How does a binder cover oily patches on a protein without stranding the charges that lie among them? That is the problem posed by this HEAT repeat domain-containing protein from Nostocales. Its mostly helical site mixes aromatic and aliphatic side chains with acids and bases, which need partners if they are to be shut away from water.

Target sequence: MLSRTIEKYLKLFKYSPNYRETDRIADEMKQEFKASPPSVSEVIQELEKYASNPDYPGAYFIMMAAWSNLSKDYTPILCQILNDESHNGLHESVIELLDVLRDERAIPALSKALTYRWSYDEWFNVPRKSLLALAEIGTPEAKMVIESAAQSPEELISEDANLILDNW

Starting nanobody: QVQLQESGGGLVQAGGSLRLSCAASGYTDNIYRMGWYRQAPGKEREFVAAIIKGYPRNYADSVKGRFTISRDNAKNTVYLQMNSLKPEDTAVYYCAARDRGDPFTLYWGQGTQVTVSS

Backbone model:
Amino acid sequence: MLSRTIEKYLKLFKYSPNYRETDRIADEMKQEFKASPPSVSEVIQELEKYASNPDYPGAYFIMMAAWSNLSKDYTPILCQILNDESHNGLHESVIELLDVLRDERAIPALSKALTYRWSYDEWFNVPRKSLLALAEIGTPEAKMVIESAAQSPEELISEDANLILDNW
Amino acid sequence: QVQLQESGGGLVQAGGSLRLSCAASGYTDNIYRMGWYRQAPGKEREFVAAIIKGYPRNYADSVKGRFTISRDNAKNTVYLQMNSLKPEDTAVYYCAARDRGDPFTLYWGQGTQVTVSS
């Protein structure tokens, strides 16, 4: 079911003639997921396909499906994707979802993501969003990770960490 | 679903300052990133500054050191403090917002005119 929906929207996006039609198609997809949210197990199955093959198309559509039916049951597969450097193109999106799930099981993967320096990530969004997600989890263990990041030689990371700690 | 309303534009002499505001209303539960873009006559819309929650992300090189983005999370309002304004800063300034998990859609305001006279 979800896999067929992803195939449908991949085709529609590929043949869209302009950005206005692309925006309309995106809105239609969001409404479809809202009206008939995929099950948690369907989302996990599609995430597992992506985890096995980073060229699996439609990764962002899977994430939109996950947003339509939030569950902490996603945390293990999301952490697997975040730990895997071959999936770095989805890391920011994964971290944003972990931020709202606030599952402390994500702390090890978020801590590892603080060390990521992907060449496309000139503003350090992956590590900096990981700090925000750790702050939402808010446990003593998460705080210790943020305190370590406050010592980073990368000014953008250490500044974010200190602001978070100042408002702990 | 989300409405963005800019304010604070106007006419100012070079070297002057303006403060833009953008208030978000409607379904704002998942607004994550907010920012400012600008469009000068005859040019494409260009990025100015962005903020996630209360933490500034980045600035365009042309405004770094002169412009400061900030956010009042309680009011869902983002601000752009513009100092040391130059004639080349003349543009319509647009507020933008992005929902979490939606890589395809930015919400846009209607824009506010900033004119910097020499």

Both chains are numbered sequentially, with no antibody numbering scheme. Every structure and binding outcome here comes from computation, and none has been measured.

At the start, the binder's CDR2 loop sets Y55 against the target's L132, L163 and I164, and pairs K53 with the target's D99 and E136. CDR3 reaches the target's K30, Y60, M64 and W67, while Y32 in CDR1 rests on the target's E96 and K129.

## Round 1: position 30

Does N to S at position 30 undermine what the starting design does well?

Prediction: No, it builds on it.

In CDR1, the asparagine only grazes the target's W67, and the smaller serine has no lasting partner. The contacts do not explain the gain. S30 joins the running best.

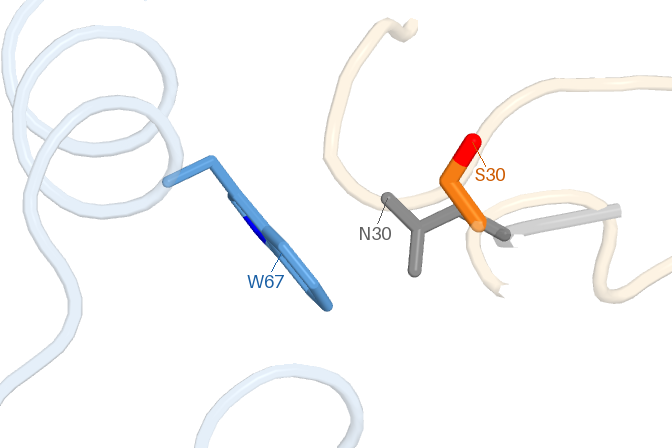
N to S at position 30 beside the target's W67, with the old side chain gray, the new one orange and the target's residues blue. These views use one predicted model apiece and draw its polar contacts as dashes; the text goes by what most predictions agree on, which may be fewer bonds.

## Round 2: positions 55 and 104

After Y to V at position 55 and F to L at position 104, does the binder hold the target more or less avidly?

Prediction: Far less avidly, it seems.

Binder Y55 covers the target's L132, L163 and I164, while binder F104 lies against its F13, A26, Y60, F61 and M64. With both rings replaced, no reliable pose emerges. The smaller side chains may leave these nonpolar patches underfilled, though their effects cannot be separated. Neither mutation is kept.

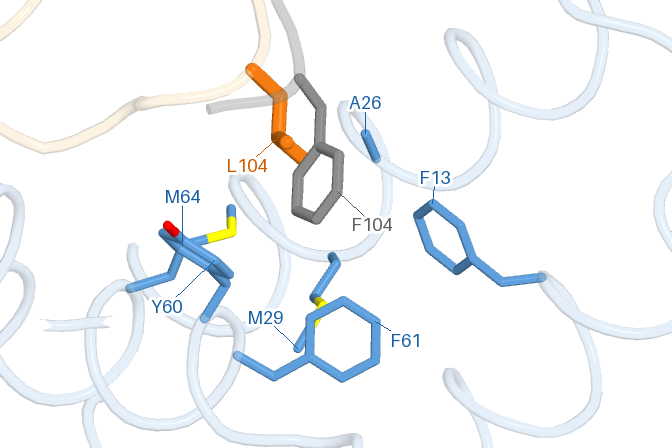
F to L at position 104 among the target's F13, A26, Y60, F61 and M64.

## Round 3: positions 56 and 101

Is there any binding penalty from P to M at position 56 and G to P at position 101?

Prediction: None; the pair is a bonus.

Binder P56 offers a backbone hydrogen bond to the target's R128. Methionine instead lies along the target's N125, R128, K129 and L132, where a flexible nonpolar chain plausibly suits the leucine and the hydrocarbon stems of the basic residues. In CDR3, glycine brushes the target's M64 and W67, and proline holds no steady contact, though it may stiffen the loop.

The pose also shifts. Binder K53, Y55 and N58 gain contacts with the target's L132, N167 and R128, respectively, while CDR3 loses salt bridges to the target's K30 and D99. Both mutations carry forward and share the credit.

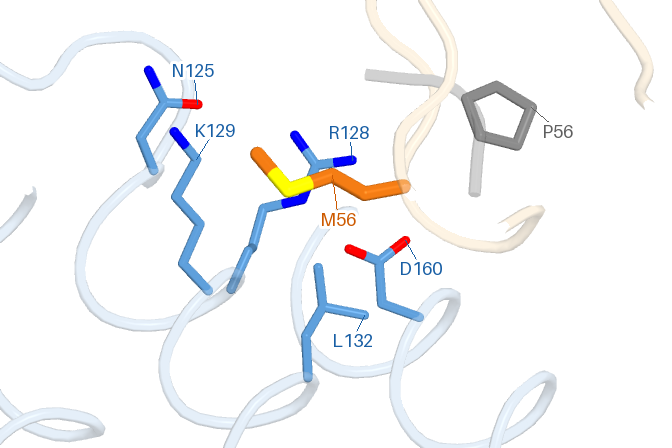
P to M at position 56 beside the target's N125, R128, K129 and L132.

## Round 4: positions 54, 56 and 100

How would you rate G to R at position 54, M to G at position 56 and R to K at position 100: helpful, harmful or neutral?

Prediction: Very harmful.

Glycine gives up the methionine's packing and merely skims the target's R128 and D160. Binder positions 54 and 100 lose faint contacts, the first with the target's L163 and the second with its W67 and V100. Removing the methionine is the most visible loss, but the other mutations may contribute. The running best stands.

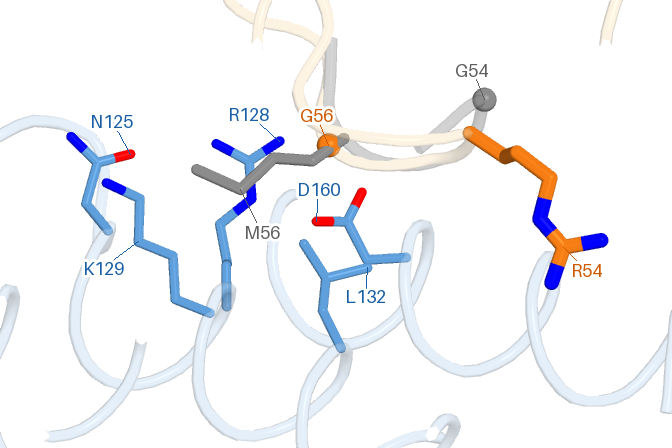
M to G at position 56 and G to R at position 54, with the target's N125, R128, K129, L132 and D160.

## Round 5: positions 56 and 104

Do M to R at position 56 and F to E at position 104 undermine the strengths of the running best?

Prediction: Yes, severely.

The variant has no credible pose. Arginine would bring positive charge toward the target's R128 and K129, where methionine sits uncharged. Glutamate would replace a ring resting on the target's K30 and M64. Charge repulsion, lost packing or both could be responsible, and the pair is dropped.

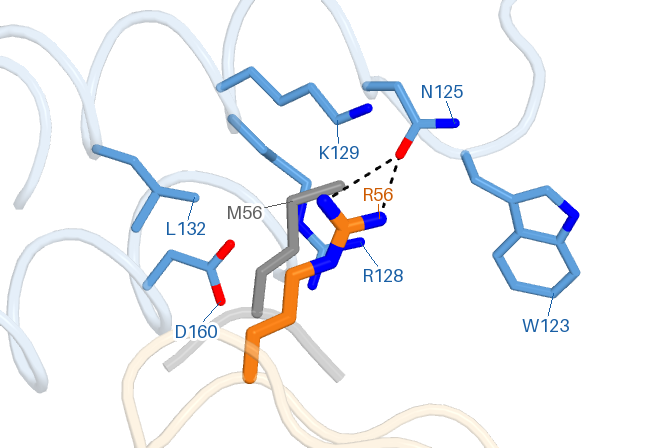
M to R at position 56 near the target's R128, K129 and L132.

## Round 6: positions 100 and 104

With R to S at position 100 and F to L at position 104, is binding more or less avid?

Prediction: Apparently neither; binding looks about the same.

Serine forfeits only the arginine's fleeting contacts with the target's W67 and V100. Leucine keeps the target's M64 but lets go of its K30. This tolerance points to position 55 as the likelier trouble in round 2, although the pose has since shifted. The running best is unchanged.

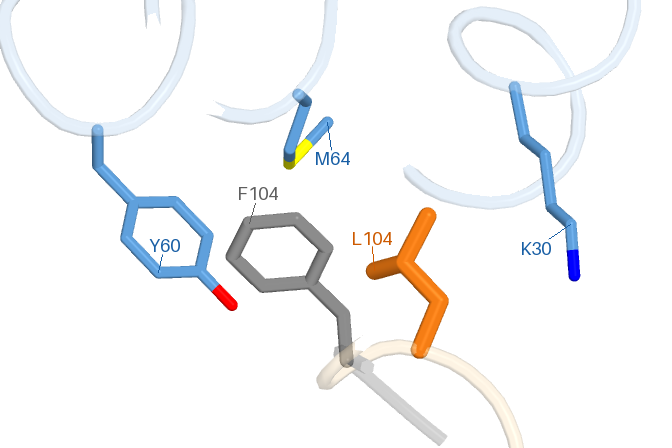
F to L at position 104 with the target's K30, Y60 and M64.

## Round 7: position 104

Does F to Y at position 104 carry a binding penalty?

Prediction: None, and no bonus either.

Tyrosine retains the ring's contacts with the target's K30 and M64, reaches its W67 and hydrogen bonds to the M64 backbone. Binder P103 also meets the target's M64. Why do these additions earn nothing? Perhaps the hydroxyl only trades a bond to water for one to protein. F104 stays.

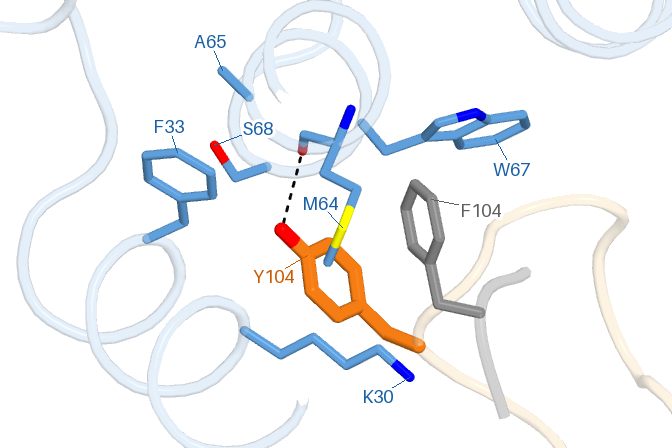
F to Y at position 104 near the target's K30, M64 and W67, with the old binder laid onto the new pose.

## Round 8: position 98

Does R to H at position 98 help, hurt or leave binding alone?

Prediction: It is neutral.

Neither side chain at this CDR3 position keeps hold of the target, so there is little at the interface to gain or lose. The mutation is not adopted.

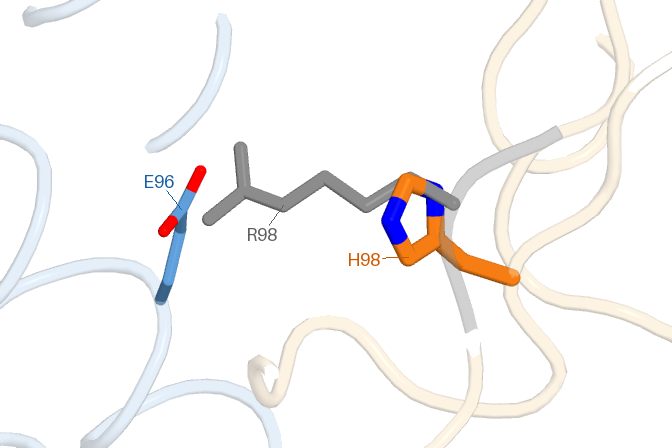
R to H at position 98 with the target's E96.

## Round 9: positions 98, 100 and 102

Do R to F at position 98, R to P at position 100 and D to F at position 102 undermine the running best?

Prediction: No, they build on it.

Binder D102 has no steady partner by now, whereas phenylalanine settles against the target's Y60, M63, M64 and W67. Proline at 100 turns a glancing contact with that tryptophan into packing, and position 98 stays out of contact. Nearby, binder P103 leaves the target's W67 for its M64 and K30, making a backbone hydrogen bond to the lysine, and binder F104 leaves the target's M64.

Nonpolar rings probably suit this aromatic, methionine-rich patch better than charges do. All three mutations carry forward as a group.

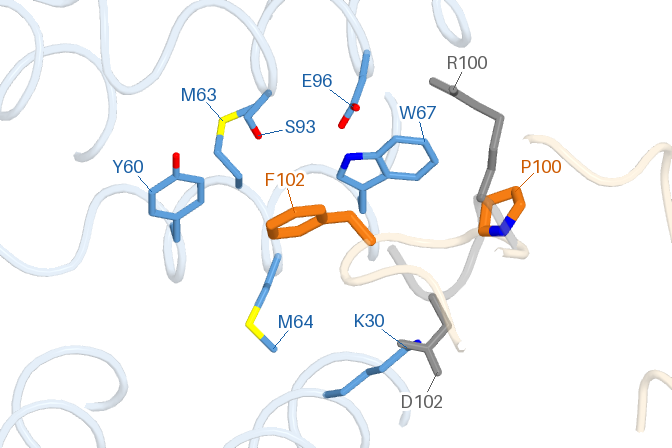
D to F at position 102 and R to P at position 100, with the target's K30, Y60, M63, M64 and W67.

## Round 10: positions 99 and 106

After D to E at position 99 and L to E at position 106, does the binder grip more or less avidly?

Prediction: More avidly, it seems.

Neither CDR3 position has a steady target contact before or after. Elsewhere, binder Y32 packs on the target's E96, and binder K53 packs on its D99 while nearing its like-charged R102. Binder F102 loses the target's M63, M64 and W67. These mixed changes leave the gain unexplained. Both glutamates enter the running best.

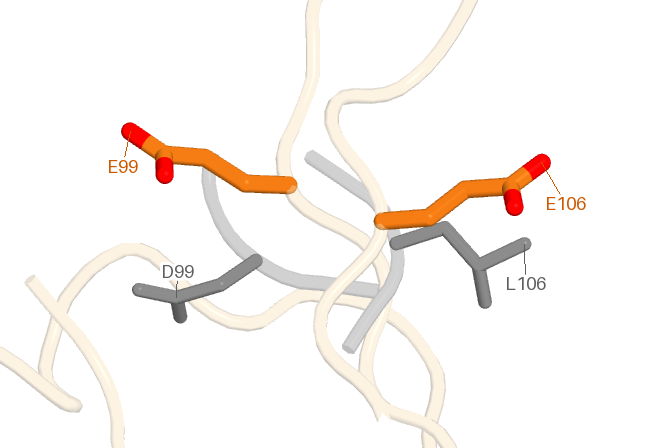
D to E at position 99 and L to E at position 106, with no target residue near enough to draw.

## Round 11: positions 32 and 57

Is there a penalty for Y to W at position 32 and R to K at position 57?

Prediction: None, but no bonus.

Tryptophan loses the tyrosine's packing on the target's E96 and K129, while neighbouring binder I31 picks up the target's D99. Lysine preserves the hydrogen bond from position 57 to the target's R128, presumably because that bond uses the binder's backbone. Neither mutation is retained.

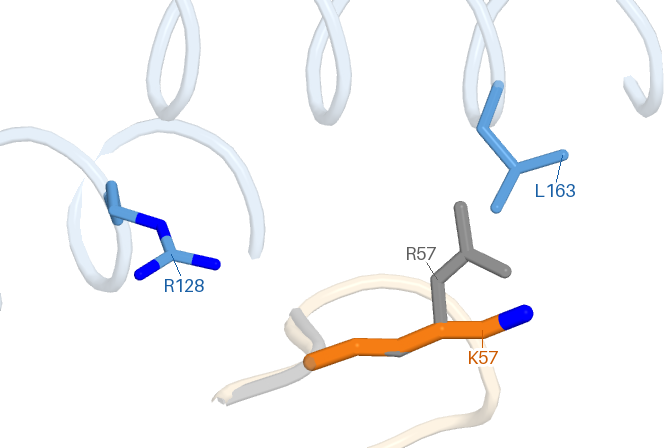
R to K at position 57 beside the target's R128 and L163.

## Round 12: position 104

In the current running best, is F to L at position 104 helpful, harmful or neutral?

Prediction: Harmful.

Binder F104 now rests on the target's E96. Leucine only brushes the target's K30, and binder P101 loses its backbone hydrogen bond to that lysine. Leucine was tolerated in round 6, so the ring's value seems to depend on the surrounding loop, which it may now help to position. F104 stays.

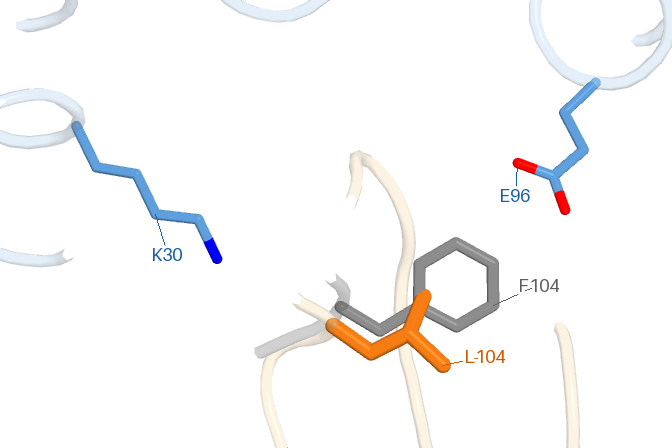
F to L at position 104 with the target's K30 and E96.

## Round 13: positions 55, 58 and 101

Do Y to D at position 55, N to K at position 58 and P to A at position 101 undermine the running best?

Prediction: Yes, badly.

No dependable pose remains. Aspartate would put a charge where tyrosine covers the target's L132, L163, I164 and N167. Lysine would face the target's positive R128, which asparagine hydrogen bonds while packing on the target's W123. Alanine removes a proline that by now lies on the target's K30, M64 and W67. Any of these could be costly, and none is kept.

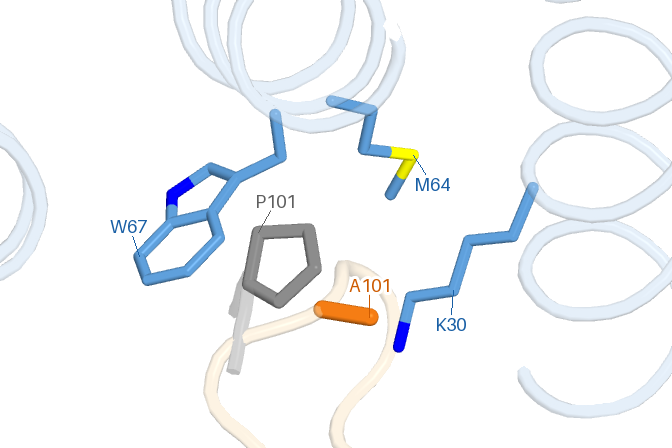
P to A at position 101 near the target's K30, M64 and W67, with the variant laid onto the earlier design's pose.

## Round 14: positions 32, 58 and 101

Following Y to I at position 32, N to T at position 58 and P to Q at position 101, is binding more or less avid?

Prediction: Much less avid, it seems.

Isoleucine loses the target's E96 and K129. Threonine gives up the target's W123 and the hydrogen bond to its R128, and binder F47 also leaves W123. Glutamine only grazes the target's K30 and W67, without the proline's backbone bond. Since round 11 tolerates lost packing at binder position 32, positions 58 and 101 are the stronger suspects. The running best holds.

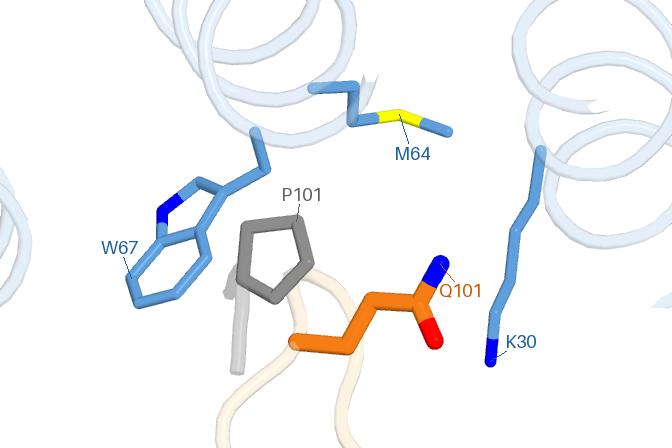
P to Q at position 101 with the target's K30, M64 and W67.

## Round 15: position 102

Is there any binding penalty from F to D at position 102?

Prediction: Yes, a penalty.

Phenylalanine packs on the target's Y60, which aspartate scarcely reaches. Binder P103 moves onto that tyrosine, but binder P101 loses both its packing and its hydrogen bond with the target's K30. This lone reversal supports a role for F102 in the gain of round 9, perhaps partly through holding the loop in place. F102 stays.

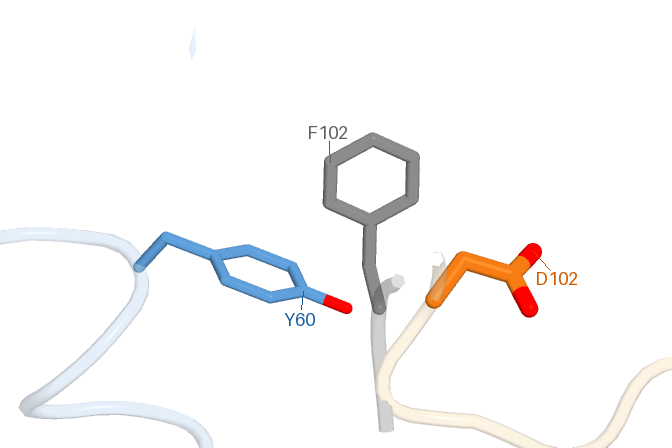
F to D at position 102 beside the target's Y60.

## Round 16: positions 59 and 100

Do Y to E at position 59 and P to I at position 100 help, hurt or make no difference?

Prediction: They hurt greatly.

Glutamate loses the tyrosine's slight contact with the target's W123, while isoleucine packs on the target's W67 as proline does. Binder M56 gains the target's D160, but binder Y32 loses its E96 and binder P101 its K30. Proline may be shaping this version of CDR3, though the new charge in CDR2 could also be responsible. Both mutations are dropped.

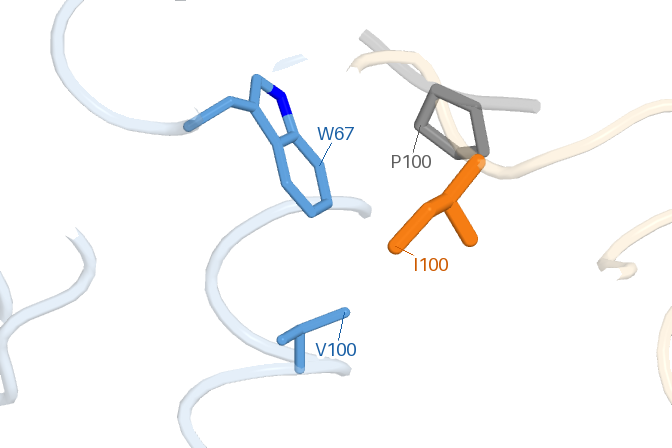
P to I at position 100 with the target's W67 and V100.

## What this target wants

The best design overall comes from round 10. It carries S30, M56, F98, E99, P100, P101, F102 and E106, has a confidently modelled interface, and is predicted to bind far better than the start.

Final sequence: QVQLQESGGGLVQAGGSLRLSCAASGYTDSIYRMGWYRQAPGKEREFVAAIIKGYMRNYADSVKGRFTISRDNAKNTVYLQMNSLKPEDTAVYYCAAFEPPFPFTEYWGQGTQVTVSS

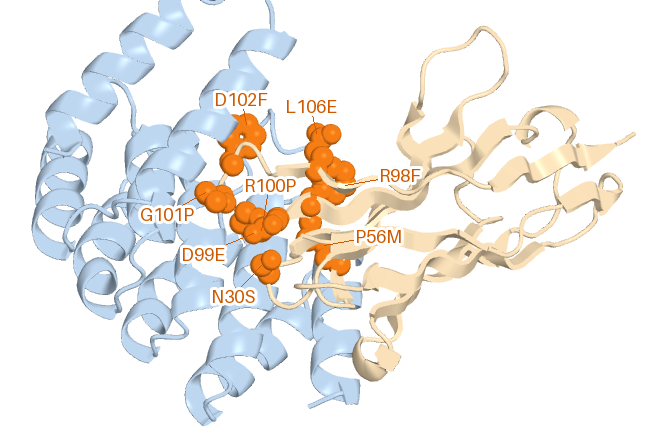
The final complex, with the target pale blue, the binder pale orange and the side chains that differ from the start shown as orange spheres.

In CDR2, the predictions favor an aromatic side chain at 55 over the target's L132, L163 and I164, and a long, uncharged one at 56 along its R128, K129 and L132. They also favor keeping N58 to hydrogen bond with the target's R128 and pack on its W123. These preferences come from combined mutations, so they are inferences. Binder K53 pairs with the target's D99 and E136, but is never itself tested.

In CDR3, the predictions favor nonpolar rings: prolines at 100 and 101 against the target's W67, and phenylalanines at 102 and 104 against its Y60 and E96, respectively. Backbone hydrogen bonds from binder P101 and P103 engage the target's K30, and the P101 bond is missing from every weaker variant of this design that still has a clear pose.

The predictions disfavor shrinking binder positions 55 and 56, placing positive charge beside the target's R128 at 56 or 58, putting an acid at 55 or 102, and disturbing the finished CDR3 loop from 100 to 104.